The target was a bacterial addiction module antidote protein of the HigA family, the antitoxin side of a toxin-antitoxin pair.

Target sequence: MKKLKPVSPGELLLEEFLKPMAISRYRLAKEIEVPAQRIGDIVAGKRGVSADTDLRLCRFFGLSNGYWLRAQAAHDSELAERALGAQLQRIRPWSARPAPLAPRPKNTSLLRLNRHD

The site was largely helical, with nonpolar side chains bordered by charged ones, and the binder was a nanobody.

Starting sequence: QVQLVESGGGLVQPGGSLRLSCVASGFTLSSGSFKAVGWFRQAPGKEREGLSLILLNPGGFTSYSDSVKGRFTISRDNAKNTVYLQMNSLKPEDTAVYYCVAMEVLGFRVSYYWGQGTQVTVSS

On the target, the site took in a stretch from L12 to E31, a patch from R59 to L63, and a helix bearing Y67, R70 and A71. Residues are numbered sequentially along each chain, without an antibody scheme. All structures and outcomes were computed, and none was measured experimentally.

Trial 1 made R109L and V110H in CDR3, and the variant was predicted to show far weaker binding than the starting design. Binder V110 had rested against target E16 and F17, while binder R109 had no steady partner. The variant could not be placed reliably on the target, so its contacts offered no explanation.

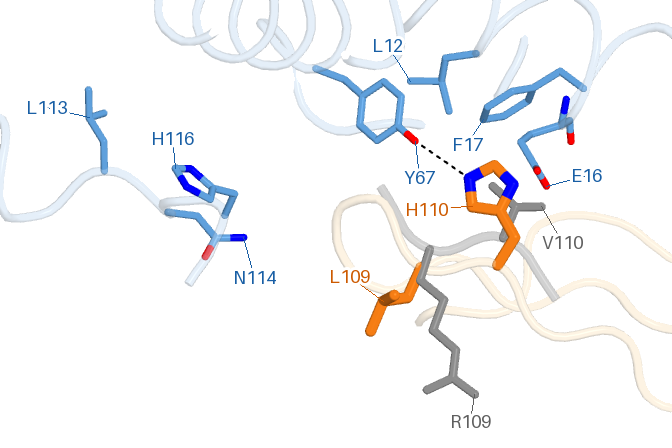
V110H and R109L are shown with target E16, F17 and Y67, with old side chains in gray, new ones in orange and target residues in blue. These views use one predicted model apiece and draw its polar contacts as dashes; the description keeps to bonds found in a majority of the models.

Trial 2 combined L53A in CDR2 with M103F in CDR3, and the modelled grip on the target tightened. Binder A53 kept target M21 but gave up I23, while binder position 103 shifted from target F17 and M21 to P20 and M21. Binder A36 now met target M21, and binder S63 touched target I23 and hydrogen-bonded to the M21 backbone, although binder G107 lost its bond to target Y67. The pair may have seated the binder better around target M21, and both mutations were carried forward as the running best.

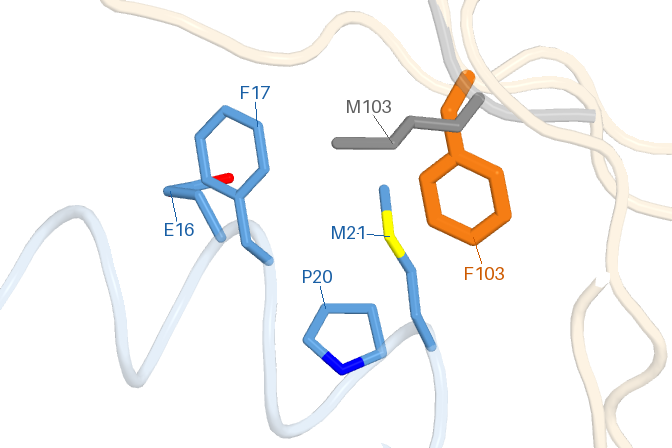
M103F is shown with target E16, F17, P20 and M21.

Trial 3 evaluated K35T in CDR1 with F61N in CDR2, giving a binder predicted to be looser than the running best. Binder K35 had lain against target G62 and L63, hydrogen-bonding to the G62 backbone, whereas threonine only grazed the surface. Binder F61 had spanned target I23, R27, E31 and F60, of which asparagine kept only F60. Either loss of reach could have been responsible.

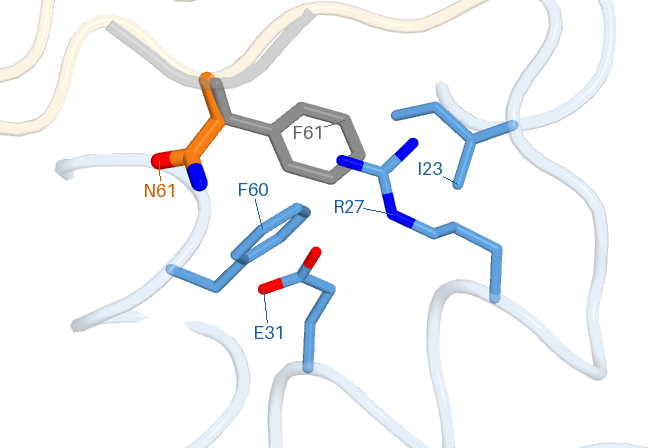
Binder F61N is shown with target I23, R27, E31 and F60.

In trial 4, A36V in CDR1 left the computed hold far looser than that of the running best. The alanine had sat against target M21, and no dependable arrangement emerged for the valine variant. A branched side chain may have been too bulky there.

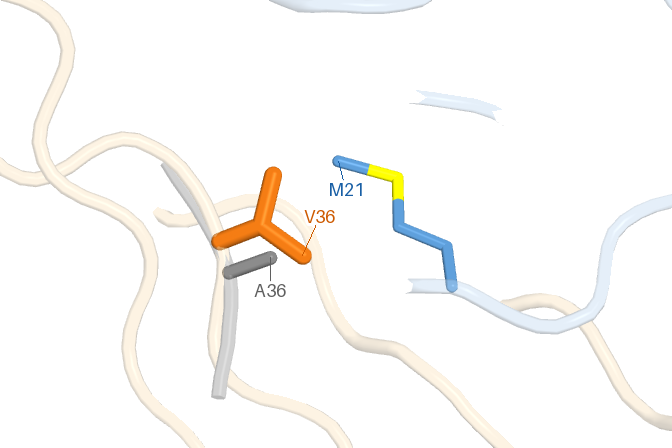
A36V is shown with target M21.

With L55H in CDR2 and V110H in trial 5, predicted binding came out far weaker than for the running best. Binder L55 had leaned on target F60, which histidine scarcely reached. Binder H110 kept valine's contacts and added hydrogen bonds to target E16 and Y67, but binder N57 lost its bond to the target F60 backbone, and binder F103 traded target P20 for F17. The new polar contacts apparently did not make up for the disturbed fit.

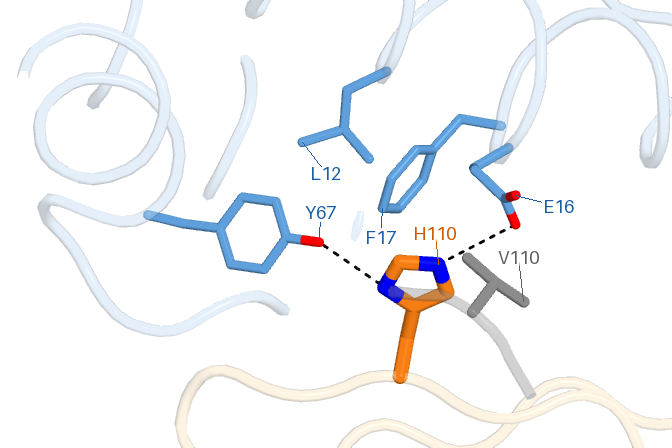
V110H is shown with target L12, E16, F17 and Y67.

The G107D variant of trial 6 was expected to bind about as well as the running best. Glycine and aspartate alike only brushed target Y67, suggesting that this CDR3 position had room for a charged side chain but little use for it. The mutation was not kept.

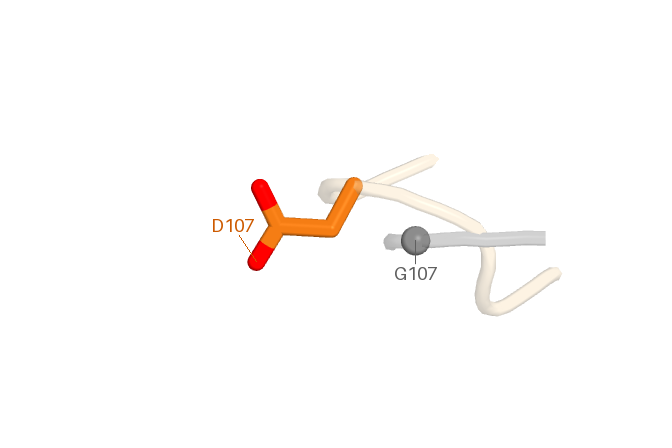
G107D is shown, with no target residue near enough to be drawn.

Trial 7 made Y112Q in CDR3, and the variant was predicted to show stronger binding than the running best. The tyrosine had hydrogen-bonded to target E16 and rested on P20, while glutamine made only a glancing contact with P20. These contacts did not explain the gain. Y112Q joined L53A and M103F in the running best.

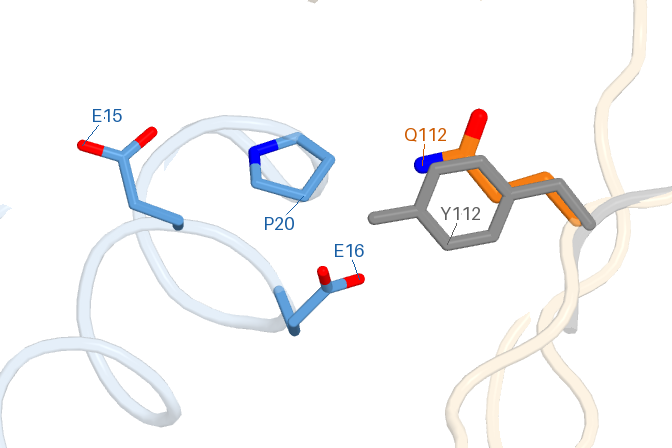
Y112Q is shown with target E15, E16 and P20.

Trial 8 introduced A36I, and the modelled grip loosened greatly. Isoleucine reached target F17 as well as M21, but binder F103 lost target M21, binder K35 no longer lay against target G62, and binder T62 lost its backbone hydrogen bond to target R27. Binder K69 also came near that like-charged arginine. Together with the valine result, this suggested that extra bulk at position 36 displaced the surrounding interface.

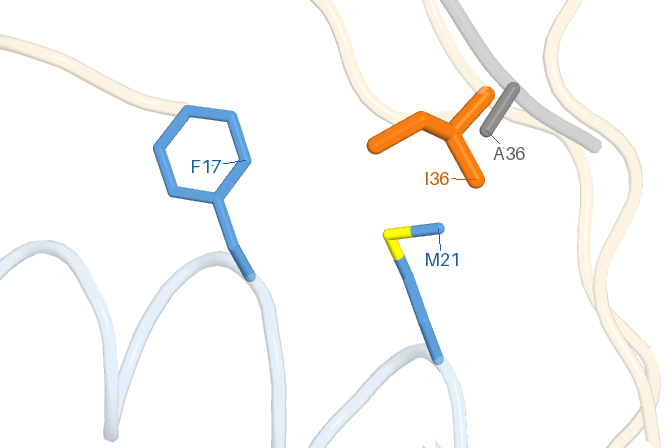
A36I is shown with target F17 and M21.

Trial 9 evaluated F103G, giving a binder predicted to be far looser than the running best. The ring had covered target P20 and M21, and glycine made no lasting contact. Although binder L55 now touched target M21, removing the ring probably left this nonpolar patch poorly covered.

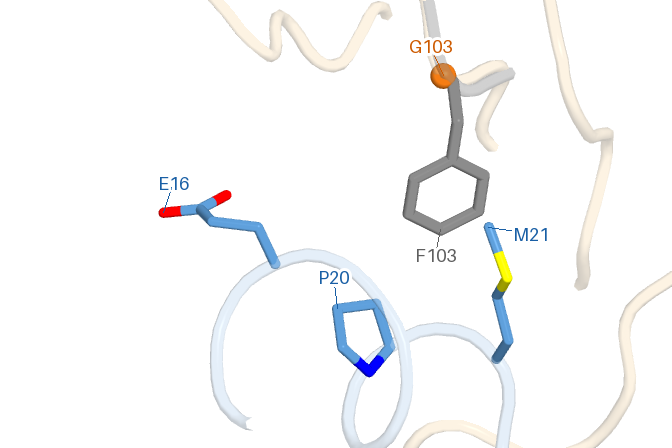
F103G is shown with target E16, P20 and M21.

In trial 10, F103V and F108S, both in CDR3, left the computed hold far looser. Valine still met target P20 and M21. Serine kept the backbone hydrogen bond to target Y67 but lost the ring's contacts with R70 and A71. Elsewhere, binder Q112 gained hydrogen bonds to target E15 and E16, while binder N57 lost its bond to target F60. Both mutations removed nonpolar surface, and their costs could not be separated.

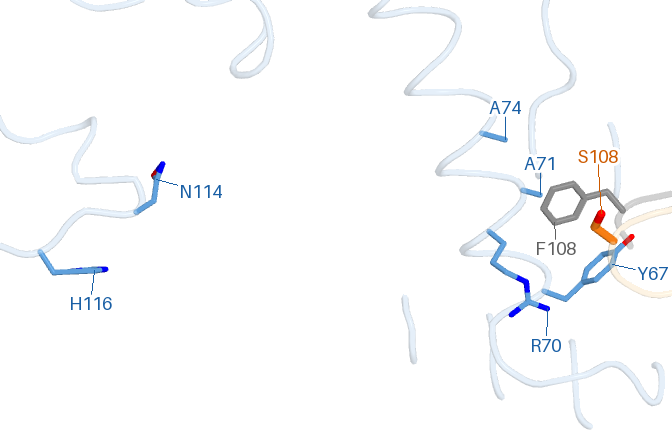
F108S is shown with target Y67, R70 and A71.

With binder mutations F61L and E104L in trial 11, predicted binding came out weaker than for the running best. Leucine at 61 retained target F60 but lost I23, R27 and E31, much as asparagine had. Position 104 in CDR3 had no steady contact before or after. The contacts thus pointed to the missing ring, although an indirect effect of E104L remained possible.

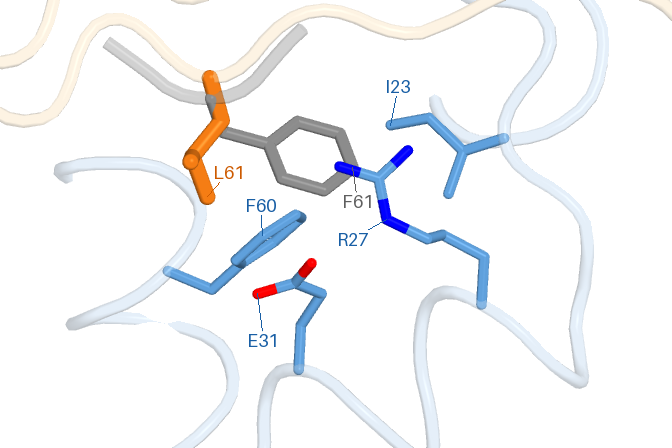
Binder F61L is shown with target I23, R27, E31 and F60.

The F103L variant of trial 12 was expected to bind far worse than the running best. Leucine touched target P20 and M21 as phenylalanine had, but binder F108 lost its backbone hydrogen bond to target Y67. Nonpolar character alone seemed insufficient, and the larger, flat ring may have helped position the rest of CDR3.

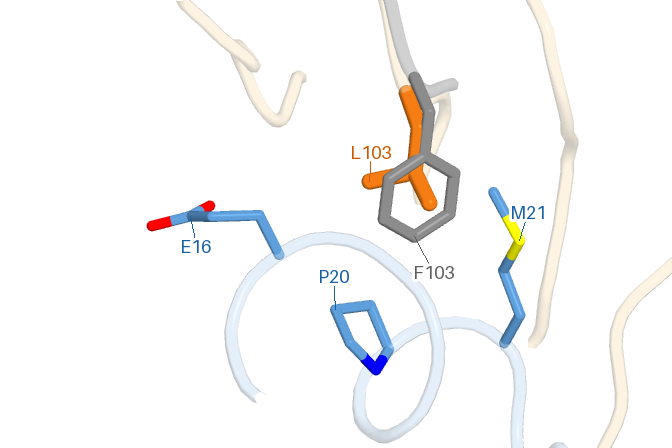
F103L is shown with target E16, P20 and M21.

Trial 13 made A53L and L55R in CDR2, and the variant was predicted to show far weaker binding than the running best. The restored leucine met target I23 in place of M21, while arginine stayed against target F60 and hydrogen-bonded to the backbones of R59 and F60. CDR3 also gained backbone hydrogen bonds, yet binder A36, F40 and N57 lost their respective contacts with target M21, P20 and F60. The larger side chains may have shifted the binder out of its seat.

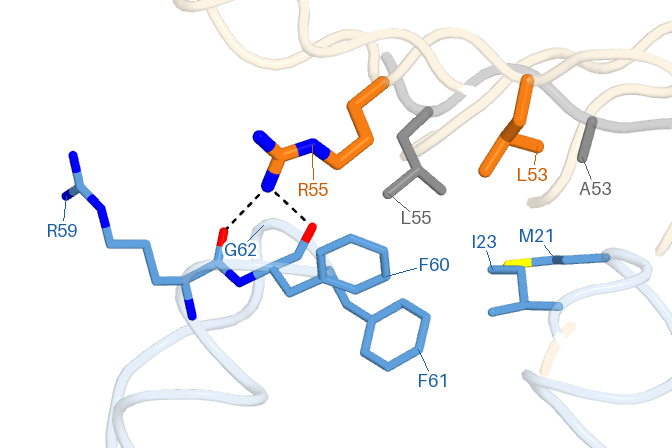
L55R and A53L are shown with target M21, I23, R59 and F60.

Trial 14 paired N57Y in CDR2 with V110H, and the modelled grip loosened sharply. Tyrosine gave up asparagine's hydrogen bond to the target F60 backbone and found no stable replacement. Histidine touched target L12, E16 and F17 and bonded to Y67, while binder F108 lost its own bond to that tyrosine. Either disruption could have contributed.

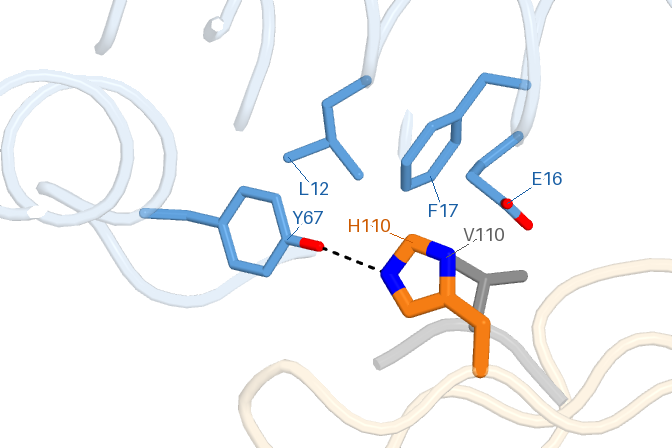
V110H is shown with target L12, E16, F17 and Y67.

Trial 15 evaluated binder mutations F61S and F103I, and the result was predicted to be a far looser binder than the running best. Serine kept none of the ring's contacts with target I23, R27, E31 and F60, while isoleucine still met target P20 and M21. The uncovered patch was a plausible cause, but F103L had already suggested that merely retaining contacts at 103 was not enough.

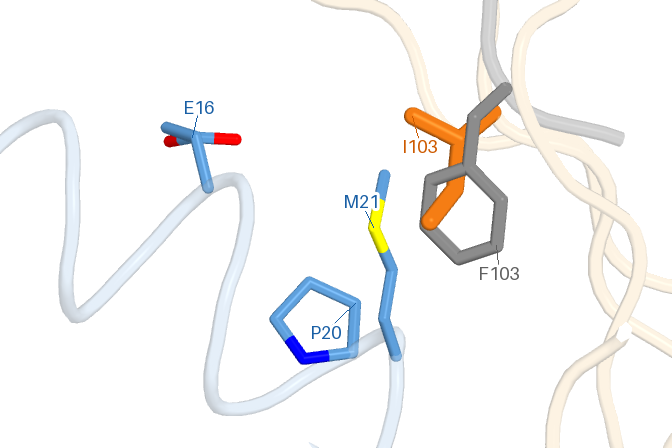
F103I is shown with target E16, P20 and M21.

In trial 16, F108L and Q112R in CDR3 left the computed hold tighter than that of the running best. Leucine preserved the backbone hydrogen bond to target Y67 and the contacts with R70 and A71, and also nestled against Y67. Where glutamine had only skimmed target P20, arginine lay against it, formed a salt bridge with target E16 and hydrogen-bonded to the E15 backbone. A long, positive side chain plausibly suited this acidic edge, though neither mutation was tested alone. Both were kept.

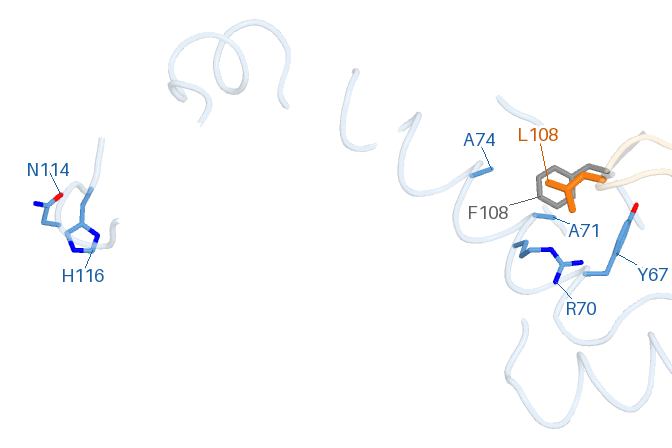
F108L is shown with target Y67, R70 and A71.

The trial 16 design was the best overall. It differed from the start by L53A, M103F, F108L and Y112R, and was predicted to bind far better, with a confidently modelled interface.

Final sequence: QVQLVESGGGLVQPGGSLRLSCVASGFTLSSGSFKAVGWFRQAPGKEREGLSAILLNPGGFTSYSDSVKGRFTISRDNAKNTVYLQMNSLKPEDTAVYYCVAFEVLGLRVSRYWGQGTQVTVSS

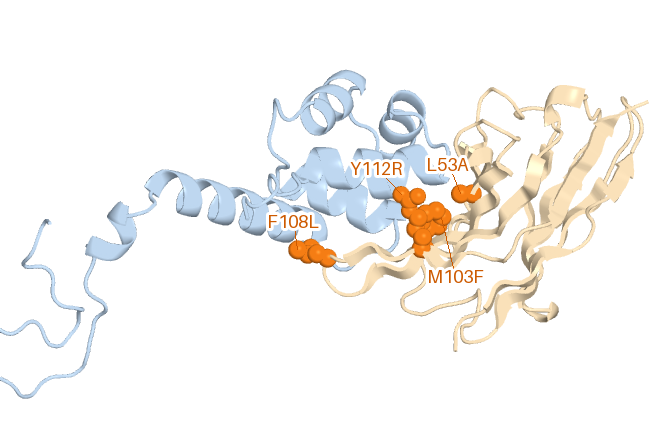
The final complex is shown with the target in pale blue, the binder in pale orange and the side chains that differ from the start as orange spheres.

The predictions favored a close nonpolar fit around target P20 and M21, with phenylalanine at binder position 103 and alanine at 36, both supported by single mutations, and alanine at 53, supported only in pairs. They also favored binder F61 spanning target I23, R27, E31 and F60, binder L55 against target F60 and F61, and binder K35 and N57 hydrogen-bonding to the target backbone. In CDR3, nonpolar V105, L108 and V110 covered the surface around target F17 and Y67, while binder R112 complemented target E16.

The changes they disfavored most clearly were branched bulk at binder position 36 and loss of the ring at 103. Smaller residues at 61, polar ones at 55, threonine at 35, tyrosine at 57, serine at 108 and histidine at 110 also accompanied weaker predicted binding, though always alongside another mutation. Added hydrogen bonds did not rescue variants in which the existing fit was disturbed.